Designing a minibinder against a Gordonia alkaliphila ANTAR domain-containing protein

This site mixes aromatic and aliphatic side chains with charges of both signs, spread over helices and a connecting loop. A binder has to cover the greasy surface without stranding the polar groups beside it. The target is an ANTAR domain-containing protein from Gordonia alkaliphila, and the binder is a 67-residue minibinder that meets it with two helices. All structures and binding effects here are model predictions, and experiments might show otherwise.

Target sequence: MRGEHVTNPPSGLAAAPGTCSSAEPAEPADAMDADEVARRRATIERVKGALMFAYRLTPQQAFDLLVWRSQESNVKLYALAAAIEARISDVDLPSEARSSFDRIVHGAHEDVQRR

Starting binder: SSLESKKEALEAKLKALQAELEALRAAIEAAEKGDKKKAKKLKKEYKRVLKTFVETQIKKNKVVAAL

The predicted pose of the binder on its target:
């Protein structure tokens, strides 16, 4: 995954090394957007869940699959997950799979209550 | 039927591949603590086996859809 390129600035220098630059430091790009970080993580987790369902993967295996496809395609992990998520609703389940899933959803409270 | 036999063979292969993936993950975690060259080699194998698992699951999904 390649994000941004950083040019190699010339070693400037001579501003005294112990002097903090008089220019205000740039804001840390990622640290200031915690809500966006959380939204991106949530997108990845939803797609992991879909992969776990479709391919019977563990959460770790689903994550590893996303990382590989991200690396092989040179697409950032979040962007890949978002593209997959955008197309998940296009998948049409066979009626037997829908019925099985419906039974799981409608009966799950009983499993919890039995505890 | 022939499709049912194919499904059973694919299920057996998936079970074996899953066991292999679990063993490789454990071996990678152990190797990360001491032998990073071994860990790198094991990660390469893990990737190969996970790719095979996904491809095999896709085959099984197609067989099940045809039943």
């Amino acid at each position: 995954m390649r994000g941004e390129h950083v040019t190699n600035p010339p070693s400037g220098l001579a501003a005294a090394p112990g002097t903090c630059s008089s220019a205000e430091p740039a804001e840390p790009a990622d640290a200031m957007d915690a809500d966006e970080v959380a939204r991106r993580r949530a997108t990845i987790e939803r797609v992991k869940g879909a992969l776990m369902f479709a391919y019977r993967l563990t959460p770790q295996q689903a994550f590893d699959l996303l990382v590989w496809r991200s690396q092989e395609s040179n697409v950032k992990l979040y962007a890949l997950a978002a593209a997959i998520e955008a197309r998940i609703s296009d998948v049409d389940l066979p009626s037997e799979a829908r019925s099985s899933f419906d039974r799981i959803v409608h009966g799950a409270h009983e499993d919890v209550q039995r505890r | 039927s022939s499709l049912e036999s194919k499904k059973e063979a694919l299920e057996a292969k998936l079970k074996a591949l899953q066991a292999e993936l679990e063993a490789l993950r454990a071996a990678i975690e152990a190797a990360e603590k001491g032998d990073k060259k071994k860990a790198k080699k094991l990660k390469k194998e893990y990737k190969r086996v996970l790719k095979t698992f996904v491809e095999t699951q896709i085959k099984k999904n197609k067989v099940v859809a045809a039943l």

Changes are always to the binder. Each candidate is compared with the working design, the best one so far.

The first candidate combines L14D and Q57M. Binder L14, on the first helix, has no lasting contact, while Q57, on the second, rests against target Y55 and R56. The predicted verdict is a loss. D14 stays clear of the target and M57 keeps the same partners, so the contacts offer no explanation.

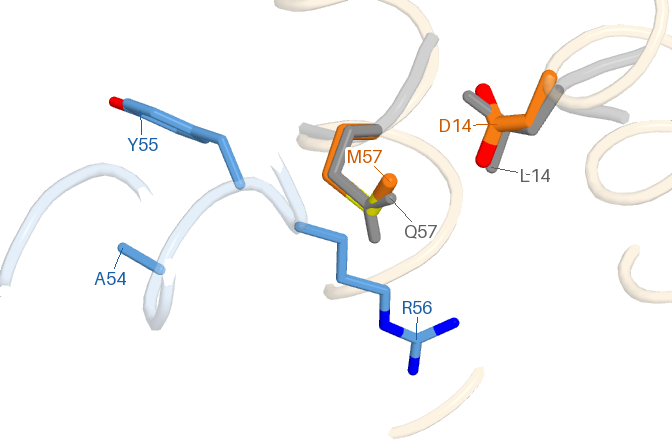
Q57M and L14D are shown with target A54, Y55 and R56, with old side chains gray, new ones orange and target residues blue. Throughout, dashed lines are the polar contacts of just the one model drawn; a bond that most other predictions lack is treated as absent in the text.

Next come R25Y and L50Q. Binder R25 lies against target Q60 and forms a salt bridge with target D64, which L50 also touches. With both changes, the complex is predicted to form far less readily. No reliable pose emerges. Removing a charge pair and a hydrophobic contact together may be too much, though their shares are unknown.

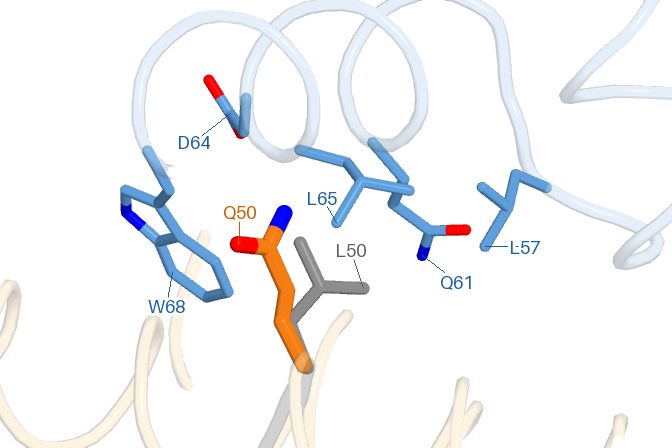
L50Q is overlaid on the earlier pose, with target L57, Q61, D64, L65 and W68.

Q18Y and K51Q replace a hydrogen bond donor to target Q61 and a lysine lying on target W68. The result is a worse predicted binder. Y18 leans on target T58 instead, and Q51 stays on W68. The missing hydrogen bond or the missing positive charge could be responsible.

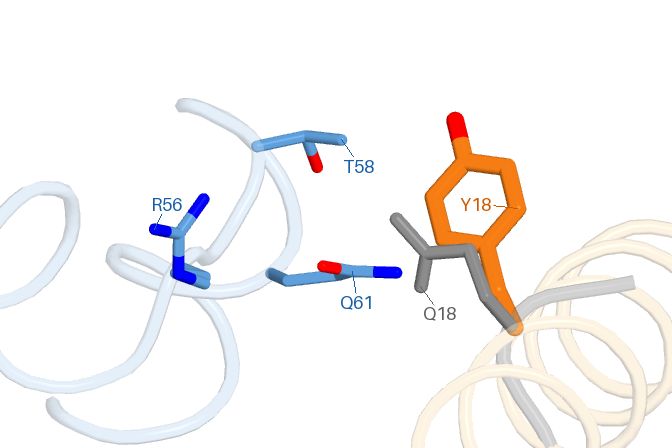
Q18Y is shown with target R56, T58 and Q61.

Y46S shortens a second-helix residue that both presses against target D64 and hydrogen-bonds to it. The computed verdict is a large loss, and the binder has no dependable placement. Serine keeps a hydroxyl, but probably cannot supply the reach or the packing surface of the tyrosine ring.

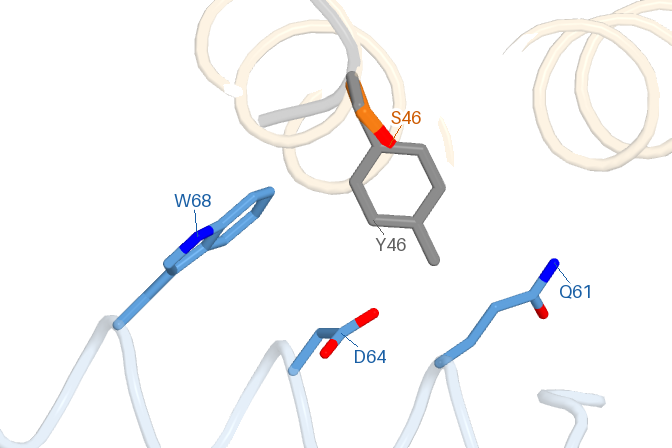
Y46S is overlaid on the earlier pose, with target Q61, D64 and W68.

Q57M returns with N61V. Binder Q57 touches target Y55 and R56, and N61 grazes target A54. The complex is expected to form less readily. The pose moves, M57 keeps its neighbours and V61 holds no contact. Losing two amides beside the target loop may remove opportunities for hydrogen bonding.

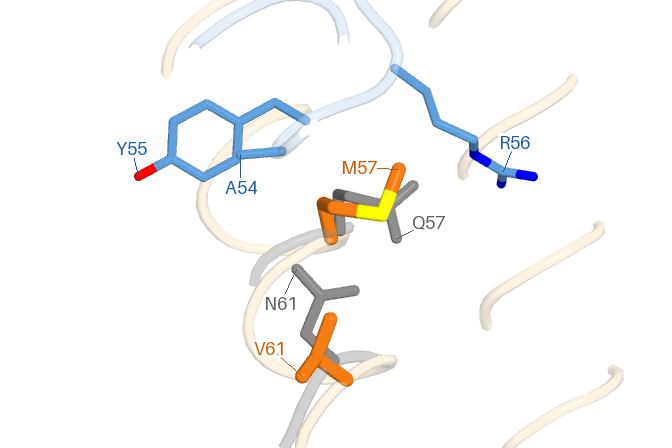
Q57M and N61V are shown with target A54, Y55 and R56.

L14D is now paired with V54I. Binder L14 makes no regular contact, whereas V54 sits against target Y55 and L65. This makes a better predicted binder, and both changes enter the working design. I54 keeps those partners, D14 has none, and binder I58 loses touch with Y55. Isoleucine's extra carbon plausibly fills the hydrophobic patch better, although neither change is tested alone.

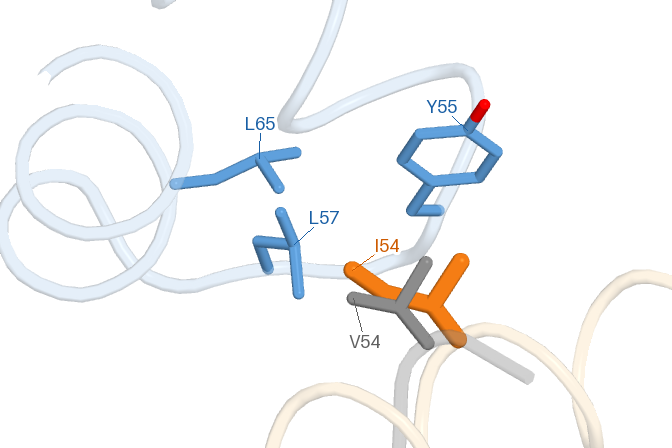
V54I is shown with target Y55, L57 and L65.

R25Q and K60R alter the arginine that touches target Q60 and pairs with D64, and a lysine near the like charge of target R56. The prediction is a gain, and both are carried forward. Q25 only brushes target Q60 and Q61, so the salt bridge is dispensable here. R60 now lies against R56, perhaps because arginines can stack despite their charge. Binder I58 regains target Y55 and N61 bonds to the backbone of target A54, while L50 leaves target L65. Better seating along the loop may explain the gain.

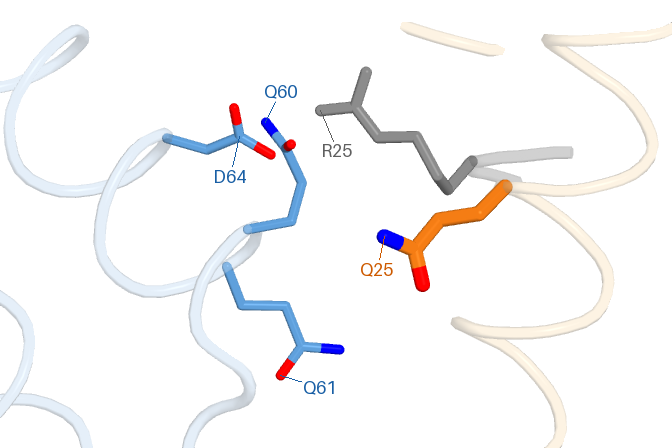
R25Q is shown with target Q60, Q61 and D64.

F53K replaces a second-helix ring resting on target L57. The complex is predicted to form far less readily. K53 still touches L57 and bonds to the backbone of target R56, but binder Q57 and N61 lose hydrogen bonds to R56, and R60 no longer lies against it. The lysine may compete with the polar side chains currently around it.

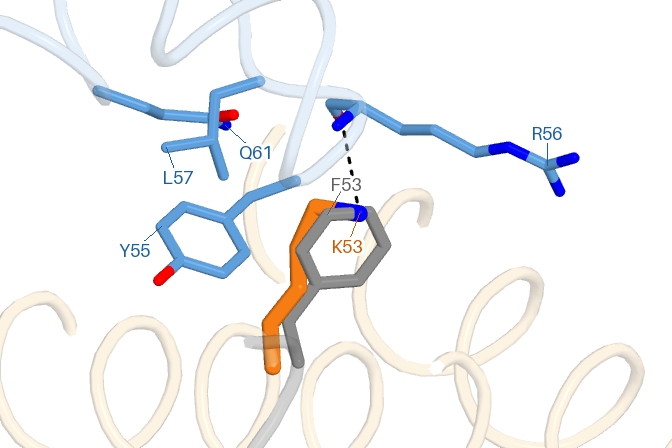
F53K is shown with target Y55, R56, L57 and Q61.

K51R and I54Q change a lysine now salt-bridged to target E72 and the isoleucine on target Y55 and L65. The modelled binder is much worse. Both new residues keep those partners, while binder N61 loses its bond to target R56. An amide buried on a hydrophobic patch is the likelier problem, since it sheds water for little return, but R51 may contribute.

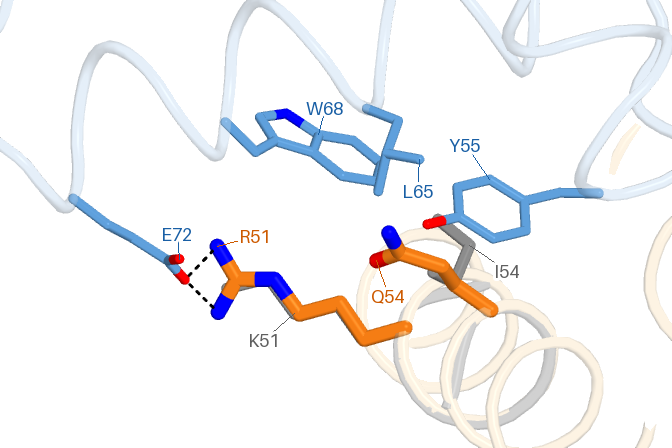
I54Q and K51R are shown with target Y55, L65, W68 and E72, the old binder overlaid on the new pose.

I54H comes with A65G. Binder I54 covers target Y55 and L65, and A65 skims target P94. The predicted verdict is a large loss. H54 also reaches target W68, L50 gains target D64, and G65 touches nothing. Binder Q57 and N61 lose their bonds to target R56, and I58 leaves Y55. A polar ring may fit the patch poorly, and glycine may weaken the helix.

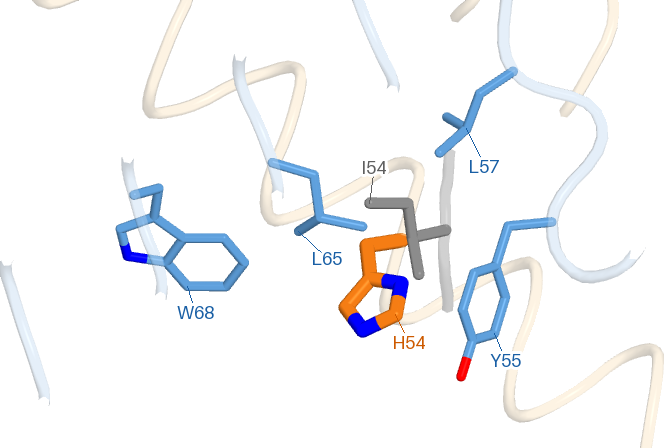
I54H is shown with target Y55, L57, L65 and W68.

Q25M and K51R alter a light contact with target Q60 and Q61 and the lysine paired with target E72. The complex is expected to form less readily. M25 finds no stable partner and R51 keeps the salt bridge. These small differences do not explain the decline.

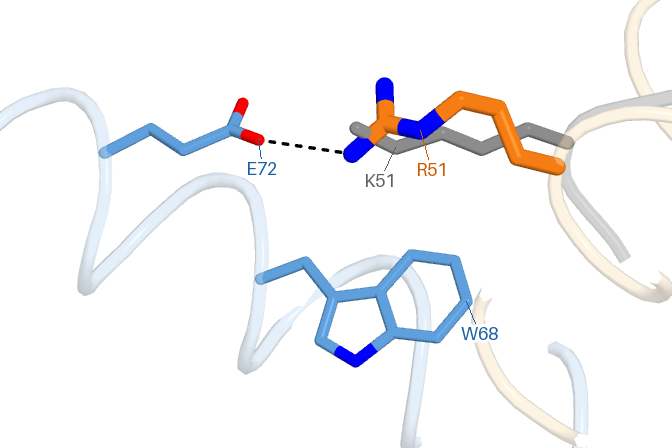
K51R is shown with target W68 and E72.

Q57M is tried alone, at a point where the glutamine lies on target Y55 and R56 and hydrogen-bonds to R56. The predicted binder is far worse. M57 keeps the packing but cannot make that bond, the pose shifts, and binder N61 loses its bonds to target A54 and R56. With these neighbours, Q57 seems to hold the loop contacts in register.

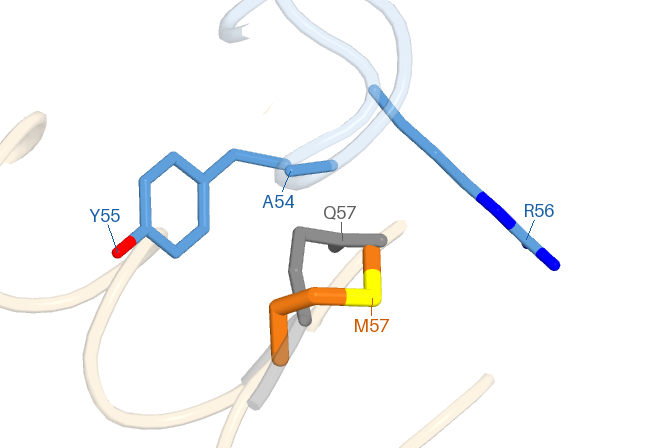
Q57M is shown with target A54, Y55 and R56.

E22Q and R60Y change a first-helix residue without regular contacts and the arginine against target R56. The computed verdict is a loss. Q22 remains away from the target, and Y60 still lies on R56. Removing like charges should help, so the contacts leave this result unexplained.

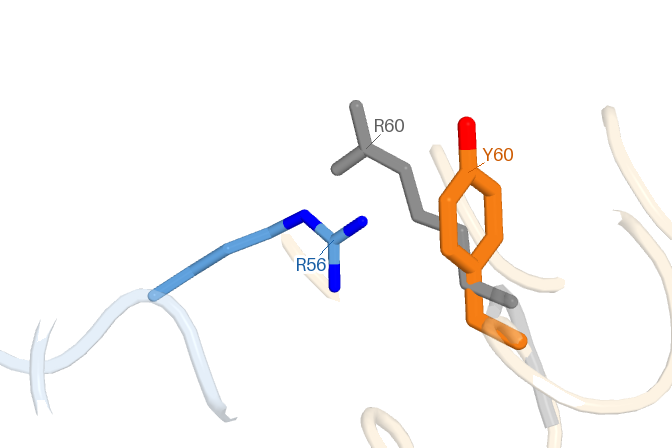
R60Y is shown with target R56.

L50E and K51F replace the leucine now on target Q61 and W68 and the lysine paired with target E72. The complex is predicted to form much less readily. E50 keeps its neighbours but sits against the like charge of target D64, and F51 touches W68 with no salt bridge. The pose shifts: binder K47 leaves W68 for D64, F53 and I54 reach target Q61, and Q18 and Y46 lose their hydrogen bonds. Repulsion and the lost charge pair are both plausible causes.

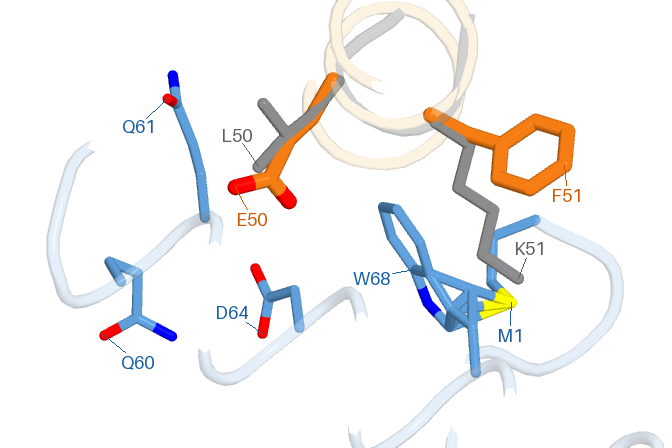
L50E and K51F are shown with target M1, Q60, Q61, D64 and W68, the old binder overlaid on the new pose.

Q18H and K47L alter the hydrogen bond partner of target Q61 and a lysine that lies on target W68 and pairs with E72. This gives a worse predicted binder. H18 merely grazes target R56, and L47 grazes D64. Binder Q57, I58 and R60 lose interactions with target Y55 or R56. New contacts, including a salt bridge from binder D14 to R56, apparently fail to compensate.

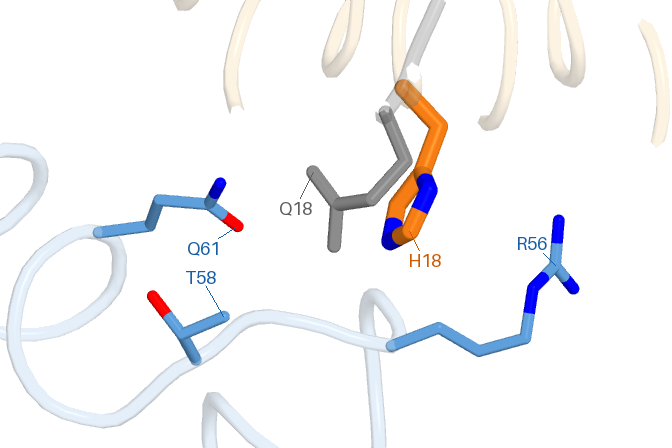
Q18H is shown with target R56, T58 and Q61.

L21V trims a first-helix residue that just reaches target Q61. The predicted verdict is neutral, and the change is not kept. In a shifted pose, V21 settles on Q61 and binder I54 reaches target L57. However, binder Q18 and Q57 lose hydrogen bonds and I58 leaves target Y55, so the effects may cancel.

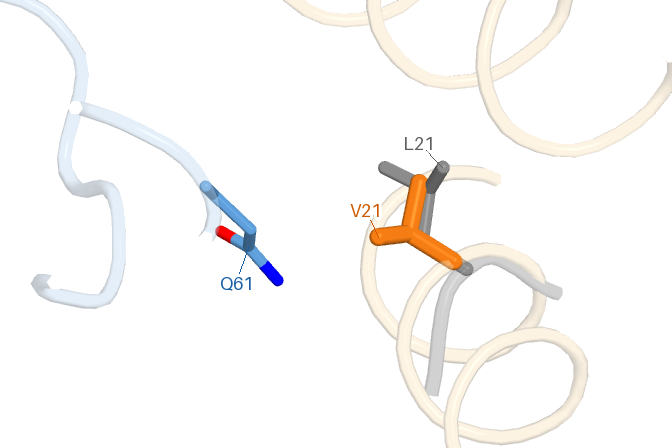
L21V is shown with target Q61, the old binder overlaid on the new pose.

F53K and Q57M are now combined. Binder F53 rests on target L57, while Q57 touches target Y55 and R56 and bonds to the latter. The complex is predicted to form more readily, and both changes join the working design, although each alone was a large loss. K53 keeps L57 and bonds to the backbone of both Y55 and R56, with M57 packed against those residues. Binder E11 gains a salt bridge to R56, while R60 loses its packing and N61 its bond there. The positions sit one helical turn apart and seem to trade roles: lysine takes over the hydrogen bonding, and methionine supplies nonpolar surface without competing.

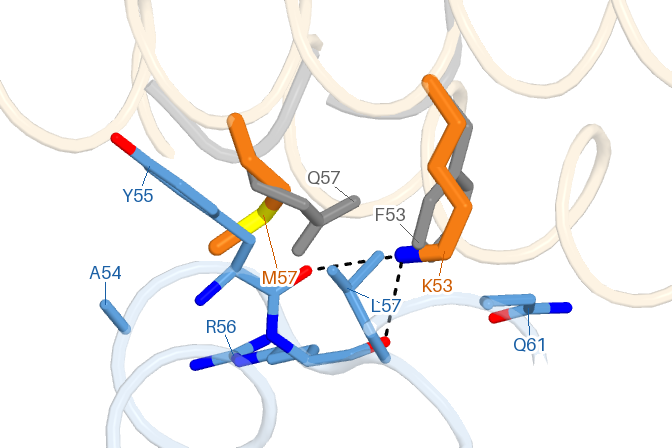
F53K and Q57M are shown with target A54, Y55, R56, L57 and Q61.

L21V is tried on this new background, where the leucine again only grazes target Q61. It yields a better predicted binder and is kept. V21 fits against Q61, this time with no contacts lost elsewhere. The revised loop contacts may let the binder accept valine without moving.

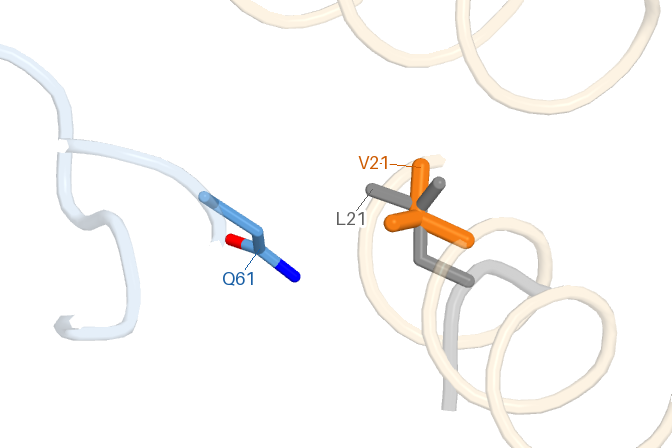
L21V is shown with target Q61.

M57E and N61Q change the methionine on target Y55 and R56 and the asparagine bonded to the backbone of target A54. The predicted verdict is a loss. E57 keeps its neighbours and forms a salt bridge with R56, binder Q61 keeps the backbone bond, and I54 reaches target L57. However, binder E11 loses R56, K53 loses its bond to Y55, and K51 leaves target W68. The new charge pair may simply displace an existing one while unsettling K53.

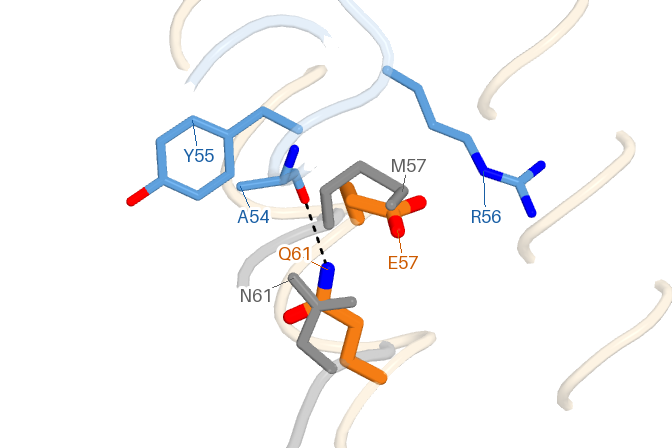
M57E and N61Q are shown with target A54, Y55 and R56.

The best design overall carries L14D, L21V, R25Q, F53K, V54I, Q57M and K60R. It is predicted to bind far better than the start, with a confidently modelled interface.

Final binder: SSLESKKEALEAKDKALQAEVEALQAAIEAAEKGDKKKAKKLKKEYKRVLKTKIETMIKRNKVVAAL

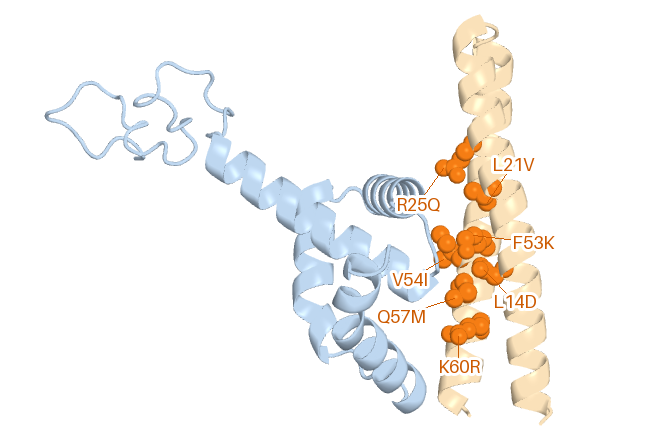
The final complex has the target in pale blue, the binder in pale orange and the changed side chains as orange spheres.

The predictions favor an interface carried mainly by the second helix. Binder position 54 suits a branched hydrophobe, with isoleucine on target Y55 and L65, and I58 adds cover on Y55. Position 46 needs tyrosine's reach to target D64, and L50 provides nonpolar packing on target Q61 and W68. Lysines at 47 and 51 lie along W68, with K51 also pairing with target E72.

At the target loop, the predictions favor K53 and M57 as a pair, the former bonding to backbone and the latter packing on target Y55 and R56. Binder N61 bonds to the backbone of target A54, and R60 is tolerated near R56. From the first helix, E11 pairs with R56, while Q18, V21 and Q25 gather around target Q61.

The models argue against serine at binder position 46 and against making only one of F53K and Q57M. Polar residues at 50 or 54, and replacements for K51, also fare poorly, though always alongside a second change. An added salt bridge is no guarantee of a predicted gain, so each new contact needs weighing against those it displaces.